# Redesigning a nanobody against the chaperone FliS

The target is the flagellar secretion chaperone FliS from Bacillota: MKRGDSMDRYSNGYEVYQENQISTSSRSGLLLMLYDGALKFLRFALTAMEEKKVEEAHGNLVKVQDILNELMATLNFDAGEIAGKLYSLYEYMNQELIDANIQKDSEKVEKVYGMLEELRNAWAKAMDPA

The starting binder is a nanobody, numbered sequentially along its chain: QVQLVETGGGLVQAGGSLRLSCAASGNTSSIVITGWFRQAPGKQRELVAAIRSDGSTNYADSVKGRFTISRDNTKGSVYLQMNSLKPEDTAVYYCAAIYRDSSGRYRKYWGRGTQVTVSS

Computed backbone of the complex, before any changes:
């Protein structure tokens, strides 16, 4: 019996990464909680930026960057090239948030929000037994 | 706080080799992952290779079989051996590290970069 669980792939390989995680729903749930936390802090940052609460926006963006750094630091390199692509993507998001904070550019924050939301949904779908 | 310095860049002919070094100083014992990134003019910065504290490595497809990432645990330096260089490898190469500080936060630091130019 082959361990040939193949998942549908969408060019950037987001959905493939999950098949290489060893743990069950509890580890999968922790990953989704990290994404949900990042999305929450991005919403808080957007609200703070709209209200011109500069320090509050900064604090929330830093919390997102901390989560992105944790996602990068805990990547499973046994997943092959998809791990490297995720590392690059998380790093891109980090840089966009740094730039957004310096430039007070809420569009960059919204872009990162959309990217993380799509990743979160892809992970959630990939965890559904086929 | 961690500081990173890249060395070893330069001009080399296609087919040649270079060895980049990323020297880390400061609180280096907490480093979890060190990566080499590169950025060519007008392009996004991309991961080239990474090495985790447990020794596992990851490579971009474009460099597999040609580049090798390694770490000297005695010196705390991370190296990128680049063989069979091609003009498309021309870029500024950056070293980056993620470490976990005493408060449990994951912090990321970048070096200044070193230029690699591969001529035909």
């Amino acid at each position: 019996m082959k361990r040939g669980d193949s998942m549908d792939r969408y060019s950037n390989g987001y959905e493939v990464y999950q098949e290489n995680q060893i743990s069950t729903s509890s580890r999968s749930g922790l990953l989704l909680m990290l994404y949900d936390g990042a999305l929450k802090f991005l919403r808080f940052a957007l609200t703070a930026m709209e209200e011109k609460k500069v320090e509050e926006a900064h604090g929330n963006l830093v919390k997102v960057q901390d989560i992105l750094n944790e996602l990068m630091a805990t990547l499973n390199f046994d997943a092959g090239e998809i791990a490297g692509k995720l590392y690059s993507l998380y790093e891109y998001m980090n840089q966009e948030l740094i730039d957004a904070n310096i430039q007070k550019d809420s569009e960059k924050v919204e872009k990162v929000y959309g990217m993380l939301e799509e990743l979160r949904n892809a992970w959630a779908k990939a965890m559904d037994p086929a | 706080q961690v500081q990173l310095v890249e060395t070893g860049g330069g001009l080399v002919q296609a087919g040649g080799s270079l060895r980049l070094s990323c020297a880390a100083s400061g609180n280096t014992s907490s480093i979890v992952i060190t990566g080499w990134f590169r950025q060519a003019p007008g392009k996004q910065r991309e991961l080239v290779a990474a090495i985790r504290s447990d020794g596992s490595t990851n490579y971009a497809d474009s460099v597999k079989g040609r580049f090798t990432i390694s770490r000297d645990n005695t010196k705390g330096s991370v190296y990128l051996q680049m063989n069979s260089l091609k003009p498309e490898d021309t870029a500024v190469y950056y070293c980056a590290a993620i470490y976990r500080d005493s408060s449990g936060r994951y912090r990321k630091y970048w070096g200044r970069g070193t230029q690699v130019t591969v001529s035909s």

Every structure and binding effect here is computed rather than measured.

1. Q: Does changing the binder's Asn58 to Ser and Tyr106 to Arg favour binding or disfavour it? A: It strongly disfavours predicted binding, so the starting design stays. In CDR2, Asn58 rests on the target's Phe77 and hydrogen-bonds to the Gly80 backbone. In CDR3, Tyr106 lies across the target's Asn69, Glu70 and Ala73. The variant cannot be placed reliably on FliS, and either replacement could be responsible.

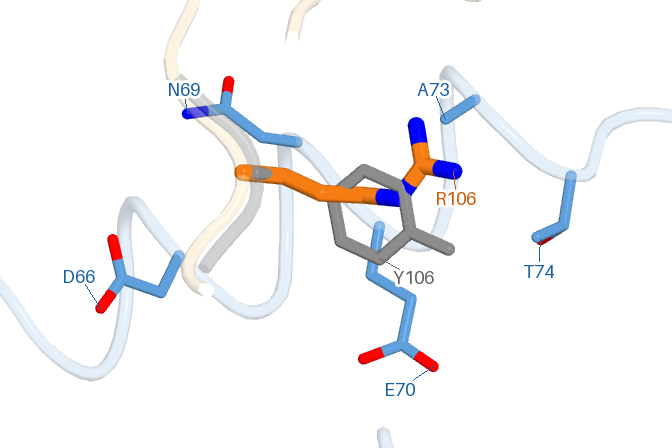
Tyr106 to Arg, overlaid on the earlier pose near Asn69, Glu70 and Ala73, with the old side chain gray, the new one orange and target residues blue. Here and below, any dashes link polar atoms that lie close in one sampled model; the discussion ignores those that don't recur across predictions.

2. Q: Does the variant with Ile33 to Lys and Thr57 to Asp enhance binding to the target? A: No, predicted binding drops sharply. The binder's Ile33, in CDR1, sits against the target's Phe77 and Tyr87, while Thr57 in CDR2 only grazes Phe77. No dependable complex emerges. Putting charges beside this aromatic patch is plausibly costly, though the two replacements cannot be separated.

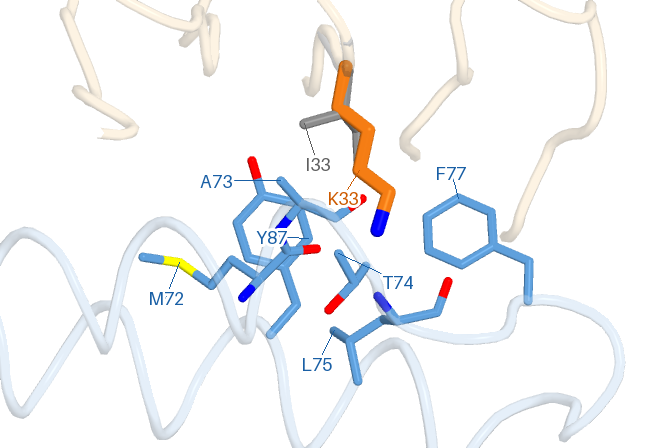
Ile33 to Lys, overlaid on the earlier pose near the target's Met72, Phe77 and Tyr87.

3. Q: Is complex formation favoured or disfavoured by Ser56 to Lys with Tyr106 to Asn? A: Neither; the prediction is about the same, and the pair is not kept. In CDR2, serine hardly reaches the target's Phe77, whereas lysine leans on it and forms a salt bridge with Asp78. Asn106 keeps the backbone hydrogen bond to the target's Asn69 and adds a hydrogen bond to Glu70, but loses Ala73. A gain and a loss may cancel, or both may be minor.

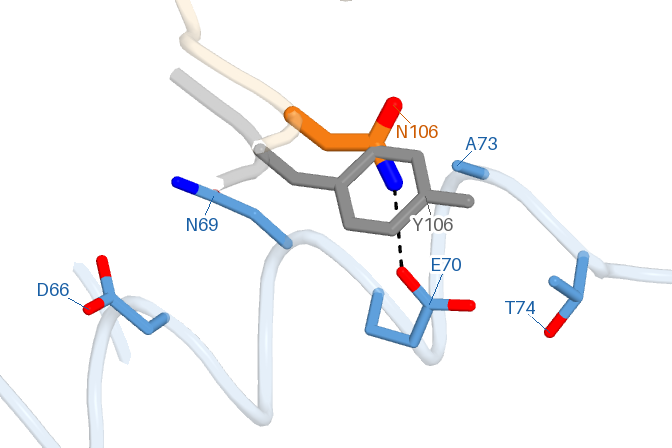
Tyr106 to Asn, with the target's Asn69, Glu70 and Ala73.

4. Q: Does Arg52 to Lys affect how the binder binds the target? A: It seems to: predicted binding improves, making this the best design so far. In CDR2, arginine hydrogen-bonds to the target's backbone at Ala73 and Leu75 and rests against Phe77. Lysine keeps the Leu75 bond and the Phe77 contact, and the binder's Ile98 now touches the target's Asn69. With the Ala73 bond gone, the contacts do not obviously explain the gain; the slimmer side chain may simply fit better.

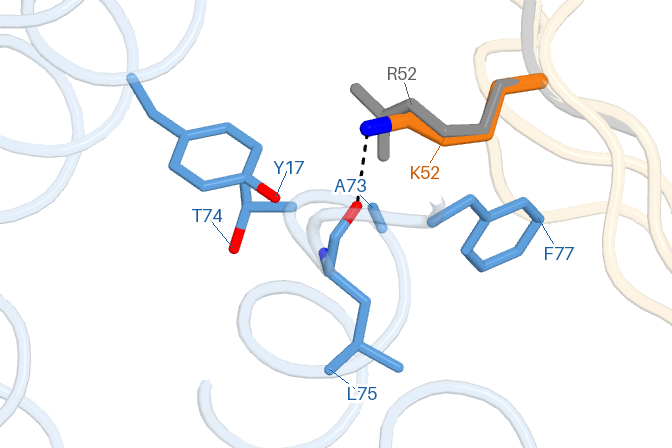
Arg52 to Lys near the target's Ala73, Leu75 and Phe77, with the old binder overlaid on the new pose.

5. Q: With Arg105 to Ser and Arg107 to Met, does the binder retain less affinity than the best design so far, or more? A: Far less, by prediction, and its position on the target becomes uncertain. The binder's Arg105 forms a salt bridge with the target's Asp66, while its CDR3 neighbour Arg107 just brushes Asn69. Removing two positive charges near an acidic surface is a likely cause, but neither change is tested alone.

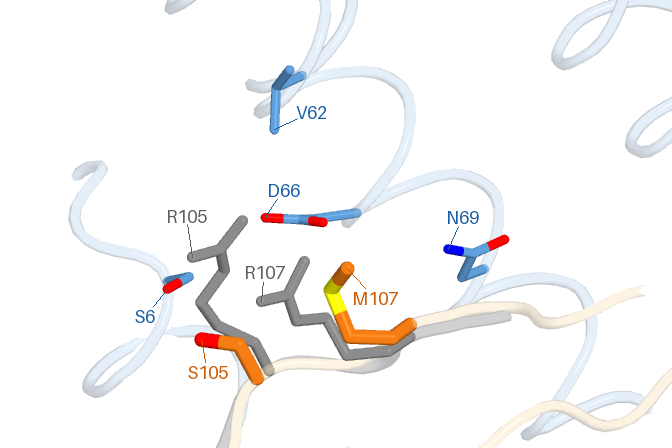
Arg105 to Ser and Arg107 to Met, overlaid on the earlier pose near the target's Asp66 and Asn69.

6. Q: Does Lys52 to Trp favour binding or disfavour it? A: It heavily disfavours modelled binding, leaving no trustworthy pose. The binder's Lys52 lies along the target's Phe77 and reaches the backbone of Leu75, in a loop. Arginine does this too, so the site appears to suit a long, flexible hydrogen-bond donor. A rigid, bulky indole probably cannot follow the same path.

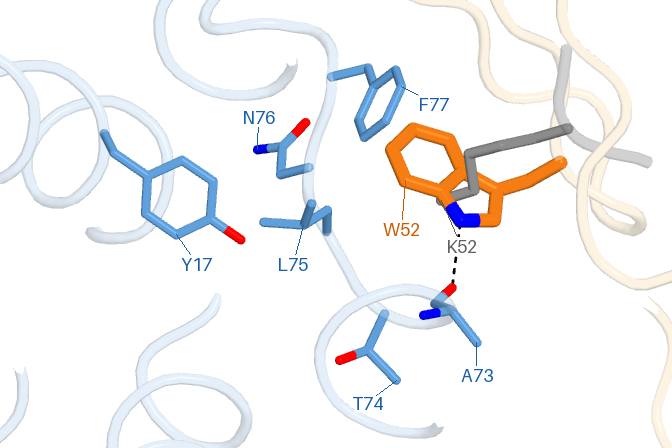
Lys52 to Trp, with the target's Ala73, Leu75 and Phe77.

7. Q: Does the Ser56 to Pro variant enhance binding? A: No, predicted binding is essentially unaltered, and serine stays. Proline makes fuller contact with the target's Phe77, and elsewhere the binder's Arg107 picks up a salt bridge to Asp66. Position 56 seems to be a tolerant edge of the interface, where a little more nonpolar contact adds no clear benefit.

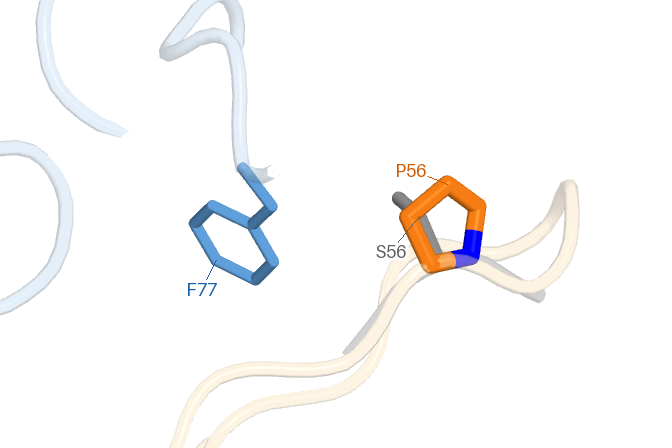
Ser56 to Pro, with the target's Phe77.

8. Q: Is complex formation favoured or disfavoured by Tyr106 to His with Lys108 to Asp? A: Strongly disfavoured in the prediction, with no convincing docked arrangement. In CDR3, the binder's Lys108 forms a salt bridge with the target's Glu91, and aspartate would turn that attraction into repulsion. This is the likelier culprit, although histidine also changes the ring that covers the target's Asn69, Glu70 and Ala73.

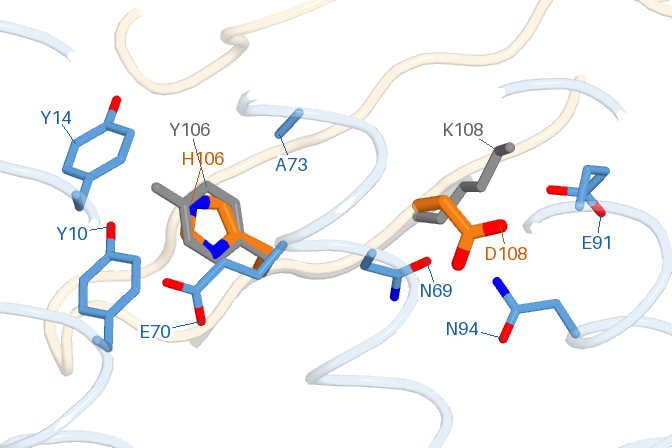
Tyr106 to His and Lys108 to Asp, overlaid on the earlier pose near the target's Asn69, Glu70 and Glu91.

9. Q: Does Tyr106 to Arg, on its own, affect how the binder binds? A: It seems to: predicted binding weakens. Arginine keeps the backbone hydrogen bond to the target's Asn69, still lies against Asn69, Glu70 and Ala73, and adds a salt bridge to Glu70. The only contact lost is between the binder's Ile98 and the target's Asn69. The contacts leave the decline largely unexplained, and they show that an extra salt bridge need not help.

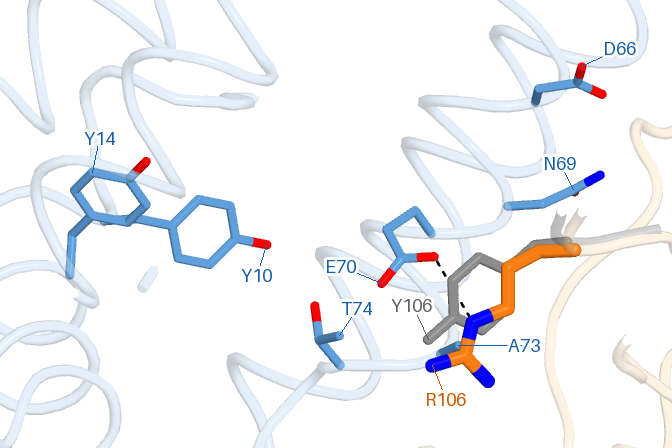
Tyr106 to Arg, with the target's Asn69, Glu70 and Ala73.

10. Q: Does the Lys108 to Gln variant retain less affinity than the best design so far, or more? A: It is predicted to retain much less, and no reliable pose remains. Glutamine is long and polar, but it cannot form lysine's salt bridge with the target's Glu91. Because this replacement comes alone, it is good evidence that binder position 108 needs a positive charge, consistent with the aspartate in design 8.

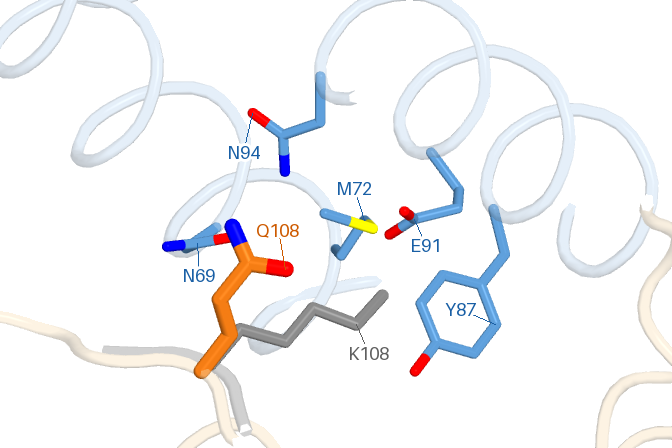
Lys108 to Gln, overlaid on the earlier pose near the target's Glu91 and Asn94.

11. Q: Does Ala50 to Tyr with Tyr106 to Phe favour binding or disfavour it? A: The pair greatly disfavours computed binding, and the complex is no longer well defined. The binder's Ala50, in CDR2, tucks against the target's Phe77 and Tyr87, where a large ring may have no room. Phenylalanine removes only a hydroxyl at 106, so crowding at 50 is the more natural suspect, though it is not isolated.

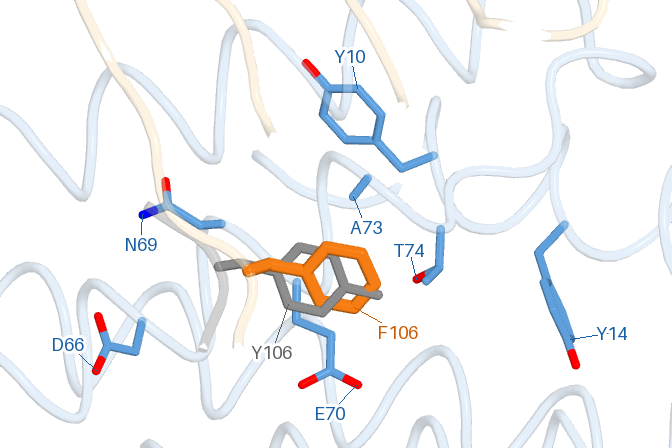
Tyr106 to Phe, with the target's Asn69, Glu70 and Ala73.

12. Q: Does the variant with Ile33 to Arg and Arg107 to Leu enhance binding? A: No, predicted binding is greatly reduced. Arg33 keeps contact with the target's Phe77 and Tyr87 and adds hydrogen bonds to the backbone of Met72, Ala73 and Leu75. Leu107, like arginine, only skims Asn69. Meanwhile the binder's Ala50 loses Tyr87, and its Ile98 shifts from Asn69 to Ala73. As in design 2, burying a charge at 33 may cost more than it repays, though losing the charge at 107 could also matter.

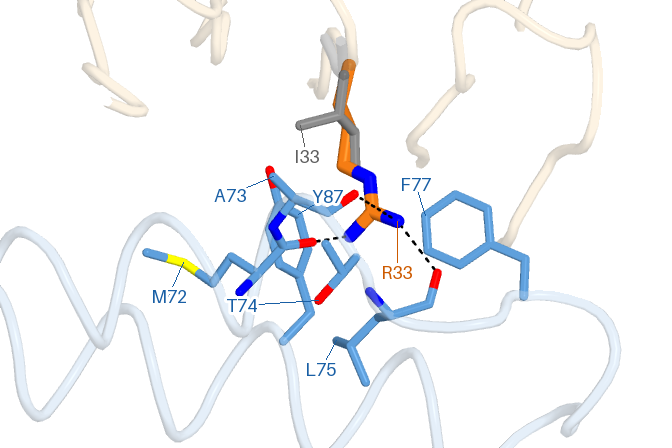
Ile33 to Arg, with the target's Met72, Ala73, Leu75, Phe77 and Tyr87.

13. Q: Is complex formation favoured or disfavoured by Ser56 to Lys with Lys108 to Arg? A: Favoured, according to the prediction, and both join Lys52 in the best design so far. Lys56 forms a salt bridge with the target's Asp78. Arg108 preserves the bridge to Glu91, and its broader tip also touches the target's Asn69 and Asn94. The binder's framework Trp110 gains a hydrogen bond to Glu91, while its Ile98 trades Asn69 for Ala73. Both replacements complement acidic residues, but neither can claim the credit alone.

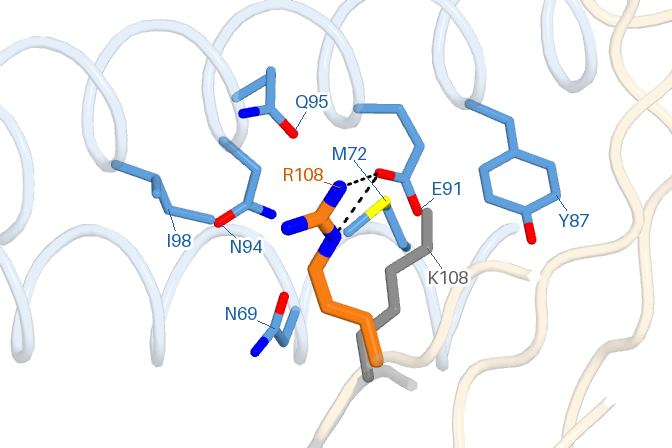
Lys108 to Arg, with the target's Asn69, Glu91 and Asn94.

14. Q: Do Arg100 to Lys and Tyr106 to His affect how the binder binds? A: They don't appear to: predicted binding is about level, and neither is carried forward. Position 100 in CDR3 makes no lasting target contact with either side chain. His106 keeps the backbone bond to the target's Asn69, still touches Asn69 and Ala73, and now hydrogen-bonds to Glu70. This tolerance points further toward Asp108 as the problem in design 8.

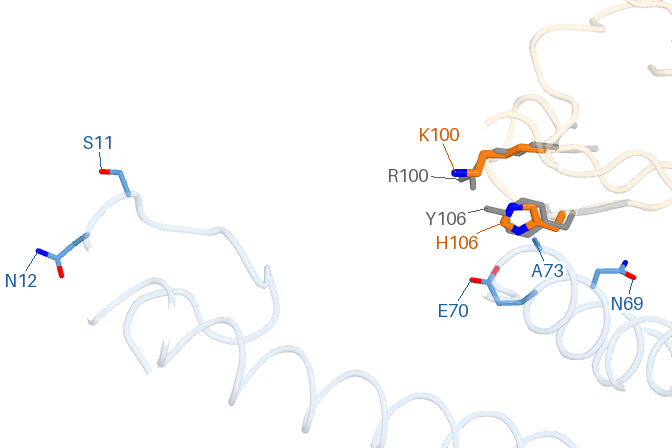
Tyr106 to His and Arg100 to Lys, with the target's Asn69, Glu70 and Ala73.

15. Q: With the binder's Ile98 to Arg and Tyr106 to Arg, is less affinity retained than in the best design so far, or more? A: Far less is expected. In CDR3, Ile98 touches the target's Met72 and Ala73. Arg98 keeps Met72, hydrogen-bonds to Asn69 and Tyr87, and forms a salt bridge with Glu91. Arg106 pairs with Glu70 but loses the backbone bond to Asn69. Elsewhere, the binder's Val32, Ala50 and Arg108 lose contact with Ala73, Tyr87 and Asn94 respectively. The long side chains may disturb the fit, and Arg106 is already unfavourable alone.

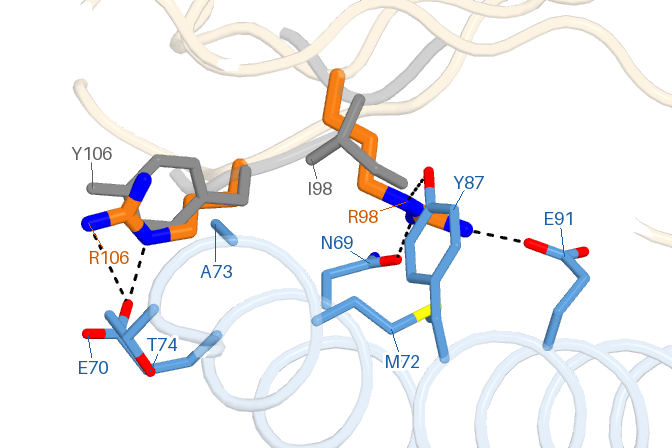
Tyr106 to Arg and Ile98 to Arg, with the target's Asn69, Glu70, Met72, Tyr87 and Glu91.

16. Q: Does Ile31 to Leu with Ile33 to Leu favour binding or disfavour it? A: It favours predicted binding, and both CDR1 replacements are kept. Position 31 has no persistent target contact before or after. Leu33 holds on to the target's Phe77 and Tyr87 and also reaches Met72. The binder's Lys52 gains a bond to the Ala73 backbone, Arg108 settles against Glu91, and its Ile98 moves from Met72 and Ala73 to Asn69. Leucine's branching may suit this nonpolar patch better, though an indirect effect from 31 remains possible.

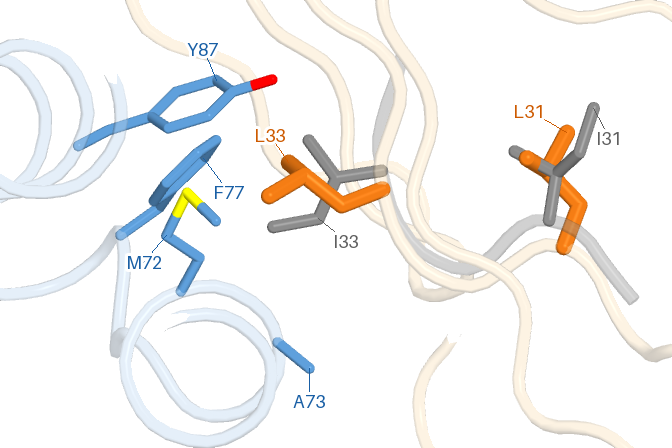
Ile33 to Leu and Ile31 to Leu, with the target's Met72, Phe77 and Tyr87.

Design 16 is the best overall, with a confidently modelled interface and far better predicted binding than the start. It carries Ile31 to Leu, Ile33 to Leu, Arg52 to Lys, Ser56 to Lys and Lys108 to Arg.

Its sequence is: QVQLVETGGGLVQAGGSLRLSCAASGNTSSLVLTGWFRQAPGKQRELVAAIKSDGKTNYADSVKGRFTISRDNTKGSVYLQMNSLKPEDTAVYYCAAIYRDSSGRYRRYWGRGTQVTVSS

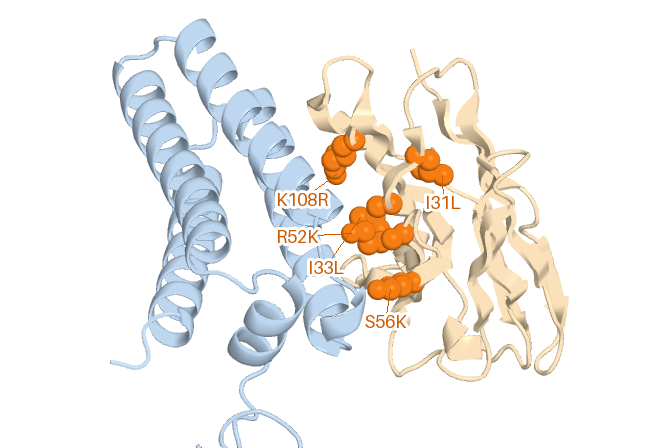
The whole final complex, with the target pale blue, the binder pale orange and side chains that differ from the start as orange spheres.

The predictions favour a nonpolar centre over the target's Met72, Phe77 and Tyr87. That means leucine at binder position 33, a small residue at 50 and probably a nonpolar one at 98, supported by the untested framework residues Phe37 and Leu47. At 52 they prefer lysine, which reaches the target's backbone at Ala73 and Leu75.

Around this centre, they favour positive charges facing particular acids on FliS. The clearest case is lysine or arginine at 108 for Glu91, with less direct support for Arg105 at Asp66 and Lys56 at Asp78. Position 106 covers the target's Asn69 and Ala73 and suits tyrosine, with histidine and perhaps asparagine tolerated.

The predictions argue against tryptophan at 52, arginine at 106 and loss of the positive charge at 108. More tentatively, since these come only in pairs, they also disfavour charges at 33 or 98 and bulk at 50. On this target, modest replacements that preserve the fit are predicted to do better than long arginines that add polar contacts in the centre.